# Reshaping a minibinder against a DUF6883 protein

The target is a DUF6883 domain-containing protein from Methylobacteriaceae.

Target sequence: MIDEGWWPVLEIPDGKLVDYLLNPEHPTGGPKARFFLSFGFDRSRPQELGRALLAQADALYGTEALRLVQVDGRVRLVVEGPIAAPDGRRPRVRVVWQQQAAIAWRLITAVPLTR

Starting binder: DDDDDPAISYVLLLVKAKTGETRPYYLYIERQGDRYRVIIDGKTTVYIPAKTLREAKRKAAKILLKELNAELAAQ

The two are predicted to dock like this:
């Protein structure tokens, strides 16, 4: 029986994918979007990127690849590692989640890890 | 940042069974008026009456926990 659920719940609003991470015209997110598009992700199928980002967190949860940091009194979870891209490659990305409630986290951003 | 309930969300929910086993569920959650359409692992659709996304997620977690515990008890 789950009561108040302290189990982690990671969430990505659809707009974060469509309007930001897969939008090459976004003022600050454009370079990130071009990166994801170059690996076969597609703005018309945002759920594929959403699934890849969630799966990265699932695979690395409880390992040293996750770390908690505090920014302005808020807790963020930083996950670094590969994601499975549609073209078969596994680019490494840093994904940042921000705590919204005790067990609830919402995507802030995902950025390529260079070299 | 904007904390309004989004109309569509992609969610990873980790459910911990009575046995201690933790199982991930990938949810597509879409608001449809006074309820949410929840698609679990791309397979099973459930309609959950809820006023907020948080309520929908809690109800979905409760359903999944009950089903997981029943599945594991049958093994």
């Amino acid at each position: 029986m789950i009561d108040e659920g302290w189990w982690p719940v990671l969430e990505i609003p659809d707009g974060k994918l469509v309007d930001y991470l897969l939008n090459p015209e976004h003022p600050t997110g454009g370079p990130k979007a071009r990166f994801f598009l170059s690996f076969g992700f597609d703005r018309s199928r945002p759920q594929e990127l959403g699934r890849a980002l969630l799966a990265q967190a699932d695979a690395l949860y409880g390992t040293e690849a996750l770390r908690l940091v505090q920014v302005d009194g808020r807790v963020r979870l930083v996950v670094e590692g590969p994601i499975a891209a549609p073209d078969g490659r596994r680019p490494r990305v840093r994904v940042v989640w921000q705590q919204q409630a005790a067990i609830a986290w919402r995507l802030i951003t995902a950025v390529p890890l260079t070299r | 940042d904007d904390d309004d309930d989004p109309a569509i969300s992609y969610v990873l929910l980790l459910v911990k069974a009575k046995t201690g086993e933790t199982r991930p569920y990938y949810l597509y959650i879409e608001r449809q008026g006074d309820r949410y359409r929840v698609i679990i692992d791309g397979k099973t659709t459930v309609y959950i009456p809820a006023k907020t996304l948080r309520e929908a997620k809690r109800k979905a977690a409760k359903i999944l926990l009950k089903e997981l515990n029943a599945e594991l008890a049958a093994q």

Every structure and binding outcome here is a computed prediction, and nothing has been measured.

## The target's helix and the ends of the binder's first strand

Trial 1. Introduced into the starting binder, Y26T produces a large predicted loss in binding. Binder Y26, on the second strand, lies against target helix residues R51, L54, A55 and D58 and hydrogen bonds to D58. With threonine, no reliable bound pose emerges. Threonine keeps a hydroxyl but probably lacks the reach and surface to cover this patch. The starting binder remains the parent, the best design so far and the base for the next swap.

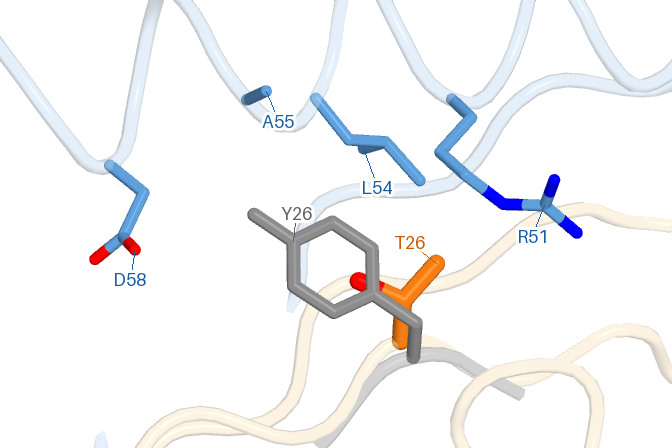
Y26T near target R51, L54, A55 and D58, with the old side chain gray, the new one orange and target residues blue. In every panel, a dashed line is a polar contact in that particular model; a bond that most other predictions lack is treated as absent in the text.

Trial 2. Following D3T, predicted binding is essentially unaltered. Binder D3, in the opening loop, only grazes target R106, and threonine makes no lasting contact. Elsewhere, binder L14 meets target W7 and binder L65 meets target G5, to no net benefit. Any attraction between the aspartate and R106 seems to matter little, and the swap is not kept.

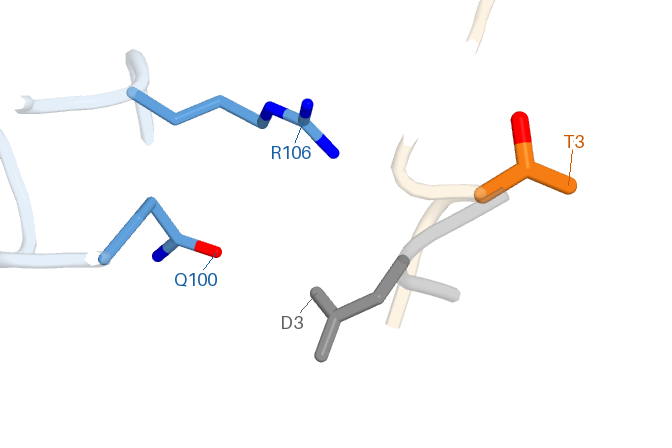
D3T shown with target Q100 and R106.

Trial 3. Introducing K16R into the binder increases its predicted affinity. Binder K16, late in the first strand, rests against target W7. Arginine preserves that contact, and its backbone now hydrogen bonds to the backbone of target G5. The charge is the same, but the flat guanidinium group suits an aromatic neighbor and may settle the strand where the backbones can pair. K16R joins the parent.

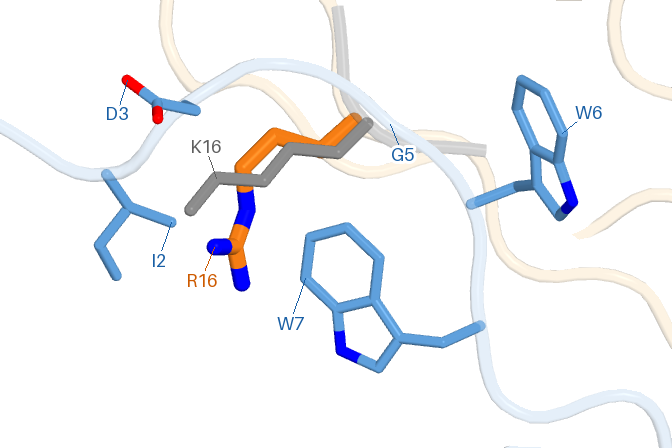
K16R beside target I2, D3, G5, W6 and W7.

Trial 4. With R16H, the binder's modelled hold on the target loosens sharply. Where binder R16 pairs with target G5 and leans on W7, the histidine variant cannot be placed with confidence. Histidine is shorter than lysine or arginine and mostly neutral, so length, positive charge or both may matter at this acidic end of the target. R16 stays.

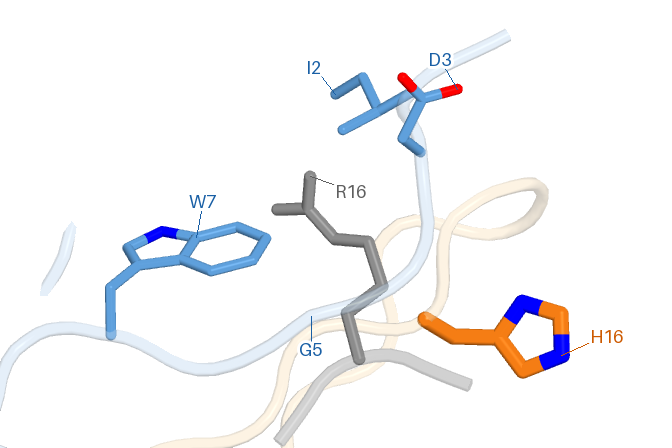
R16H laid onto the parent's pose, with target I2, D3, G5 and W7.

Trial 5. Introduced together into the parent, L13I and R16D produce a large loss in predicted binding. In the parent's first strand, L13 touches target W6 while R16 engages target G5 and W7. The variant has no dependable pose. An aspartate close to target D3 and E4 could be repelled, but the effect of branching at binder position 13 cannot be separated from this. Neither swap is kept.

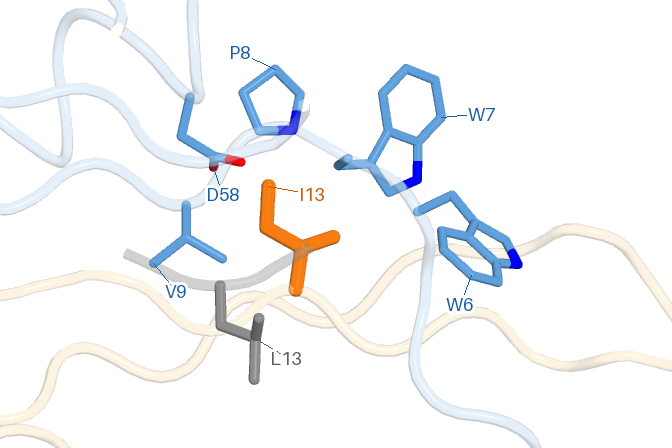
L13I among target W6, W7, P8, V9 and D58.

## Along the binder's first and second strands

Trial 6. Following I8Y and V11M, both on the first strand, computed binding is greatly reduced. Binder I8 pairs its backbone with target D14, whereas Y8 sits against target P13. Binder V11 touches target E11, whereas M11 pairs with the backbone of target I12 and reaches Q47, G50 and R51.

The pose shifts, with binder S9 now pairing with target D14 and binder L13 with target L10. The strand appears to have slipped by a residue, which would present different side chains to the target's helix. Either swap could be responsible, and both are dropped.

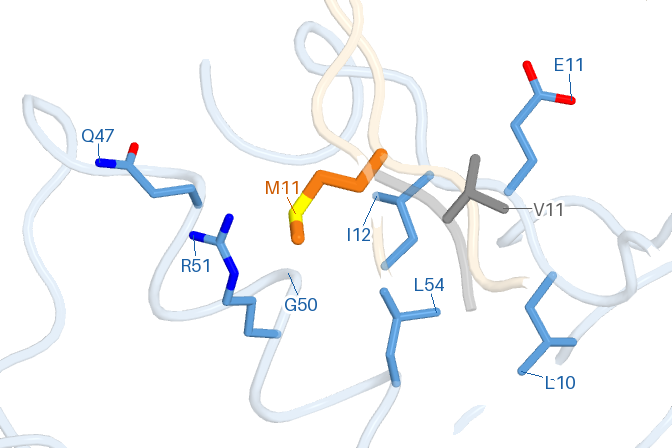
V11M with target L10, E11, I12, Q47, G50, R51 and L54.

Trial 7. Introducing R16H and A61Y into the binder steeply decreases its expected affinity. Binder A61, on the helix, fits against target W6, close to where binder R16 meets target G5 and W7. No trustworthy complex is predicted for the variant. Tyrosine might crowd W6, but R16H alone already causes a large loss, so this says little about position 61. The parent stands.

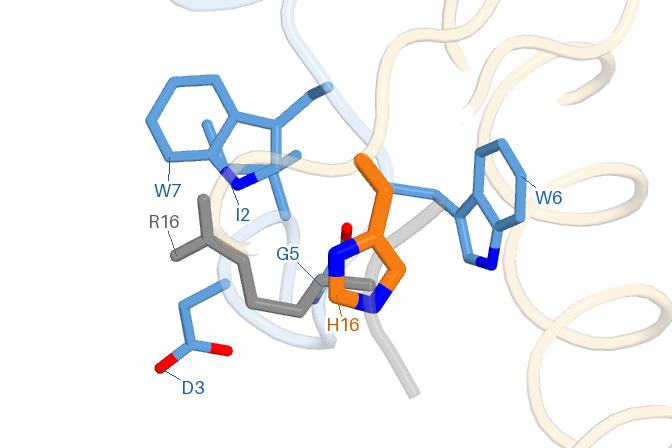
R16H near target I2, D3, G5, W6 and W7.

Trial 8. With G20F, the predicted hold on the target becomes far weaker. Binder G20, at the start of the second strand, has no steady target contact, yet the phenylalanine variant lacks a convincing pose. The contacts do not explain this. Glycine may permit a turn between the strands that phenylalanine would strain. G20 is retained.

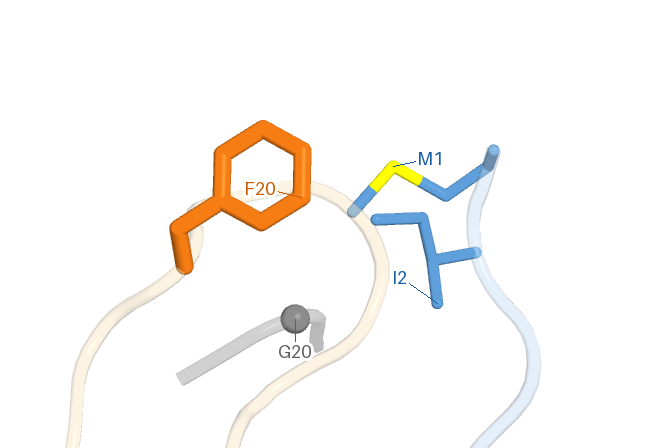
G20F laid onto the parent's pose, beside target M1 and I2.

Trial 9. Introduced into the parent, L14Y and Y26E produce a large loss in modelled binding. Binder L14, on the first strand, pairs with the backbone of target W7 and touches W7, P8 and Y61. In a shifted pose, Y14 pairs with target L10 and lies against W7, L54 and D58. Binder E26 only brushes target R51, giving up the tyrosine's broad coverage, and binder Y10 loses its hydrogen bond to target D14.

Removing the ring at position 26 and placing an acid near target D58 is a plausible cause, in line with Y26T, although L14Y is not tested alone. Neither swap goes forward.

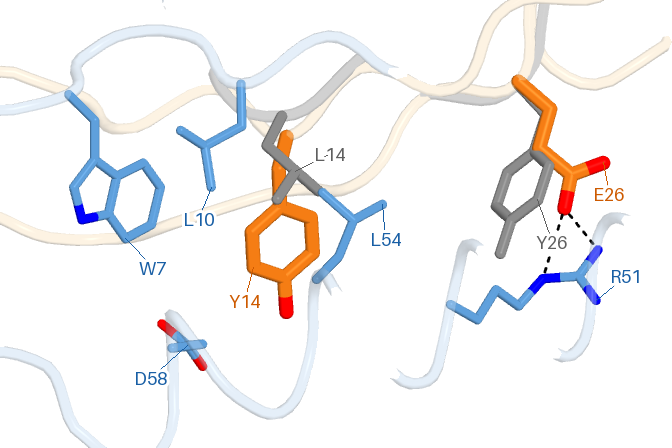
L14Y and Y26E, with the parent laid onto the new pose, near target W7, L10, R51, L54 and D58.

Trial 10. Following Y26W, predicted binding is severely reduced. The fit of binder Y26 against target R51, L54, A55 and D58 gives way to an uncertain pose. Aromatic character alone seems insufficient: tryptophan is bulkier and cannot place a hydrogen bond donor where tyrosine puts its hydroxyl. A need for tyrosine's particular shape would also fit the threonine and glutamate results. Y26 stays.

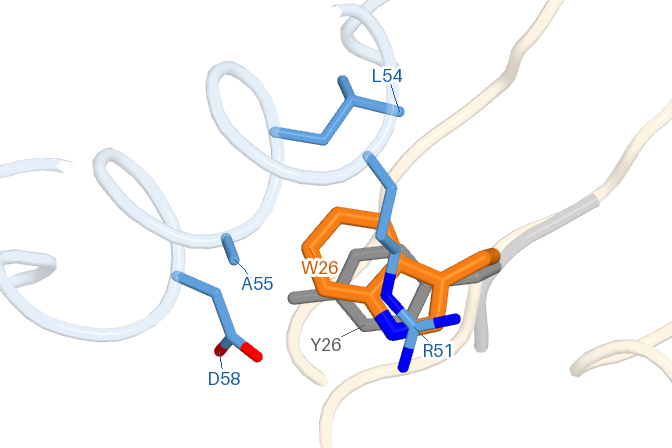
Y26W laid onto the parent's pose, with target R51, L54, A55 and D58.

Trial 11. Introducing Y10W into the first strand decreases the binder's computed affinity. Binder Y10 pairs with the backbone of target I12, hydrogen bonds to D14 and nestles against D14, L17 and Q47. Tryptophan keeps the hydrogen bonds, but of that packing only Q47 remains. Binder R16 also loses its packing against target W7, as does binder Y26 against target D58. The larger ring probably seats less well, and the swap is dropped.

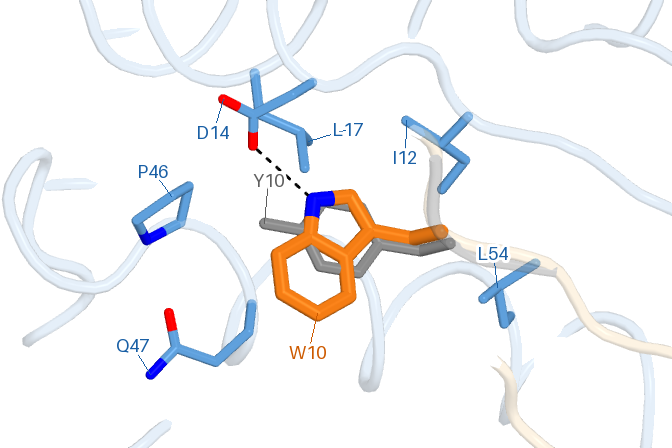
Y10W among target I12, D14, L17, P46, Q47 and L54.

Trial 12. With L14F, the modelled hold on the target tightens. Binder F14 retains leucine's backbone bond to target W7 and its contacts with W7, P8 and Y61. It adds a backbone bond to target P8 and packing against D58, while binder K57 parts from target V9. The phenyl ring likely fills the space between the target's strand and helix more completely. L14F joins K16R in the parent.

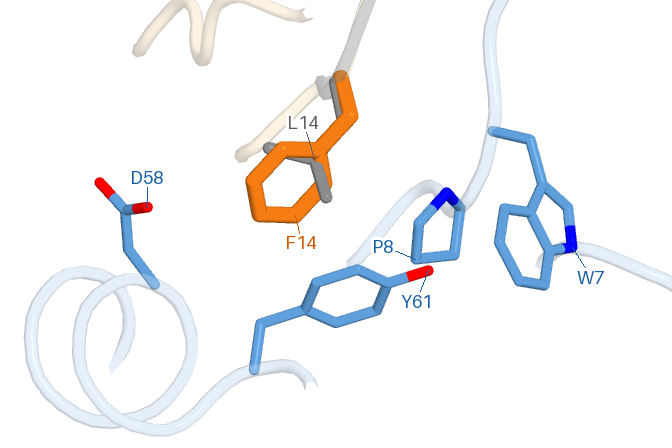
L14F with target W7, P8, D58 and Y61.

Trial 13. Introduced into the parent, A17K produces a loss in predicted binding. Binder A17, at the end of the first strand, makes only glancing contact with target E4. Lysine could in principle form a salt bridge there, but it finds no stable partner on the target. A nearby opposite charge is no guarantee of pairing, and the contacts leave the loss itself unexplained. A17 stays.

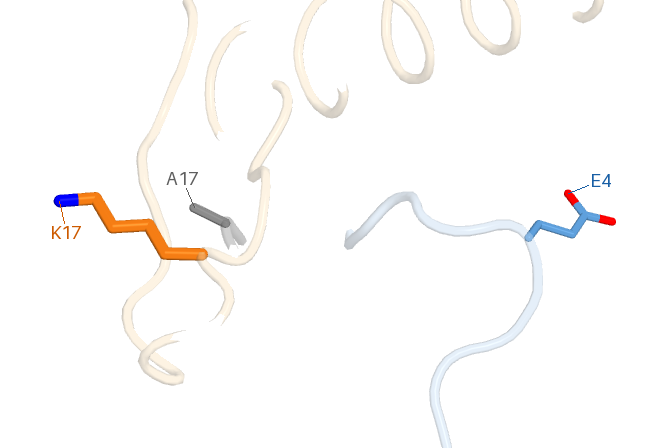
A17K beside target E4.

## Around target E11

Trial 14. Following S9V and L53Y, computed binding is enhanced. On the first strand, binder S9 touches only target E11, while valine spreads across target E11, I12 and P13. On the helix, binder L53 scarcely reaches target E11, while tyrosine lies against it and donates a hydrogen bond. Packing of binder P6 against target P13 and of binder V11 against target E11 falls away.

Valine favors strand geometry and adds nonpolar surface, and tyrosine offers the carboxylate a polar partner. Either or both could account for the gain, and they enter the parent together.

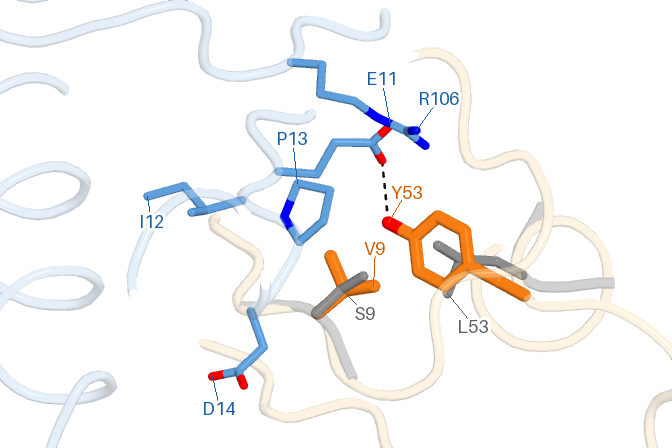
S9V and L53Y near target E11, I12, P13, D14 and R106.

Trial 15. Introducing V11F into the binder greatly decreases its predicted affinity. Binder V11, midway along the first strand, lightly touches target V9, L10, E11 and L54. Phenylalanine presses more fully against target V9 and E11, but the binder's own V9 loses its packing against target E11 and I12. The ring may act as a wedge, gaining local contact at its neighbor's expense. The swap is not kept.

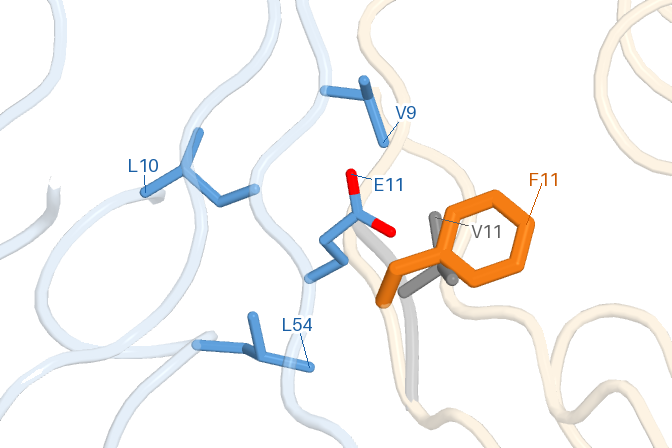
V11F with target V9, L10, E11 and L54.

Trial 16. With Y10W and Y53R, the expected hold on the target loosens greatly. Binder W10 again keeps its hydrogen bonds while losing packing against target D14 and L17. Binder R53 replaces tyrosine's hydrogen bond and packing at target E11 with a salt bridge, but also brings a positive charge close to target R106. Binder P6 and V11 regain their earlier contacts.

Y10W is already unfavorable in an earlier parent, and repulsion from R106 may add to the cost, though Y53R is not isolated. The parent is unchanged.

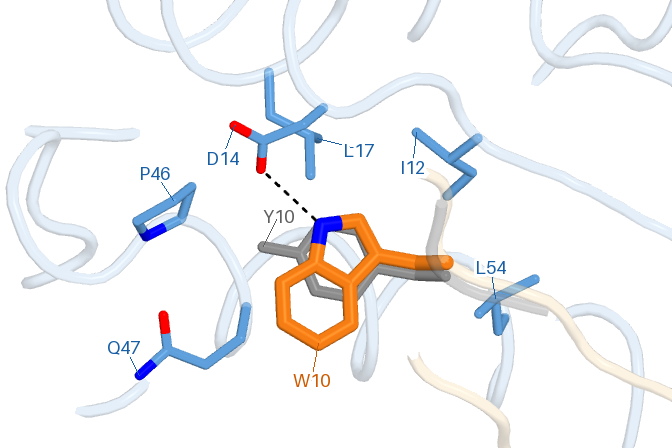
Y10W shown with target I12, D14, L17, P46, Q47 and L54.

Trial 17. Introduced into the parent's first strand, V11L and L13G produce a large predicted loss in binding. Binder L11 sits more firmly against target V9 and E11 than valine does. Binder L13 covers target W6 and V9, whereas glycine merely skims target P8 and V9. Binder V9 also comes away from target I12 and P13, and binder F14 loses its backbone bond to target P8.

Glycine removes nonpolar surface and may make the strand too flexible, while extra bulk at position 11 may disturb the pairing, as suspected for phenylalanine. Their shares are unknown, and neither is carried forward.

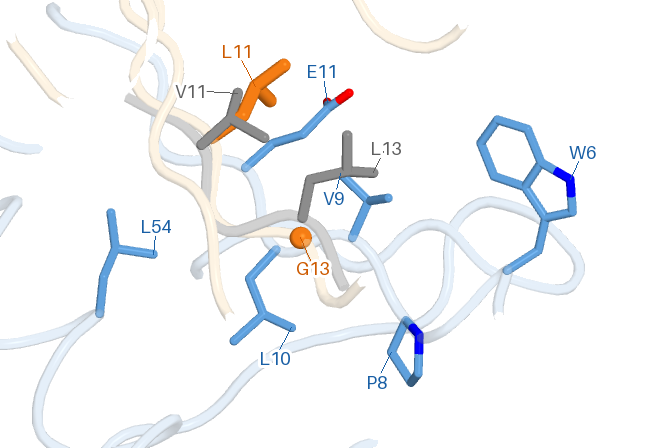
V11L and L13G among target W6, P8, V9, L10, E11 and L54.

## The whole interface

The best design overall is the parent from trial 14. It carries S9V, L14F, K16R and L53Y, has a confidently modelled interface and is predicted to bind far better than the starting binder.

Final binder: DDDDDPAIVYVLLFVRAKTGETRPYYLYIERQGDRYRVIIDGKTTVYIPAKTYREAKRKAAKILLKELNAELAAQ

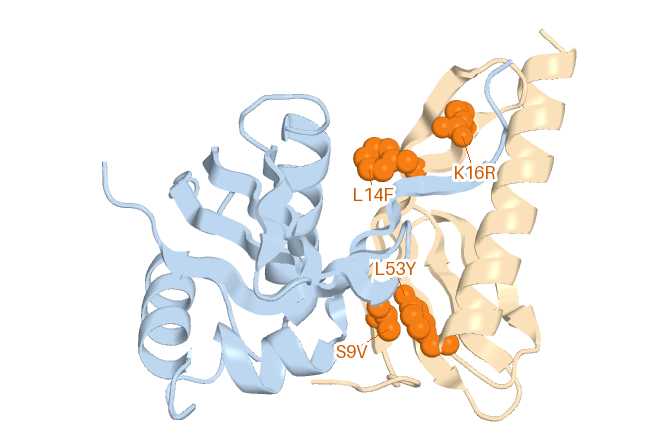
The final complex, with the target pale blue, the binder pale orange and the side chains that differ from the start as orange spheres.

The predictions favor a binder strand that pairs with the target's exposed strand edge in a specific register: binder I8 with target D14, Y10 with I12, L12 with L10, F14 with W7 and P8, and R16 with G5. Along that strand, they prefer tyrosine to tryptophan at position 10 and phenylalanine to leucine at 14. Position 16 suits a long, positive side chain, with arginine the best tried, which in the final model also hydrogen bonds to the backbone of target D3.

Against the target's helix, the favored design has binder L12 on target L54 and D58, and a tyrosine at position 26 supplying both a ring and a hydrogen bond to D58. Around target E11, the predictions favor binder V9 and Y53 as a pair, alongside the salt bridge from binder K57. Target W6 is covered by binder L13, A61, K62 and L65, though none of these is tested alone.

The predictions argue against replacing binder Y26 or G20, putting histidine at 16, putting lysine at 17, or enlarging V11, where phenylalanine gives the clearest evidence. Aspartate at 16, glycine at 13 and arginine at 53 are also suspect, but appear only in combined swaps. Overall, they favor added contact only where it leaves the strand pairing and most of the neighboring packing intact.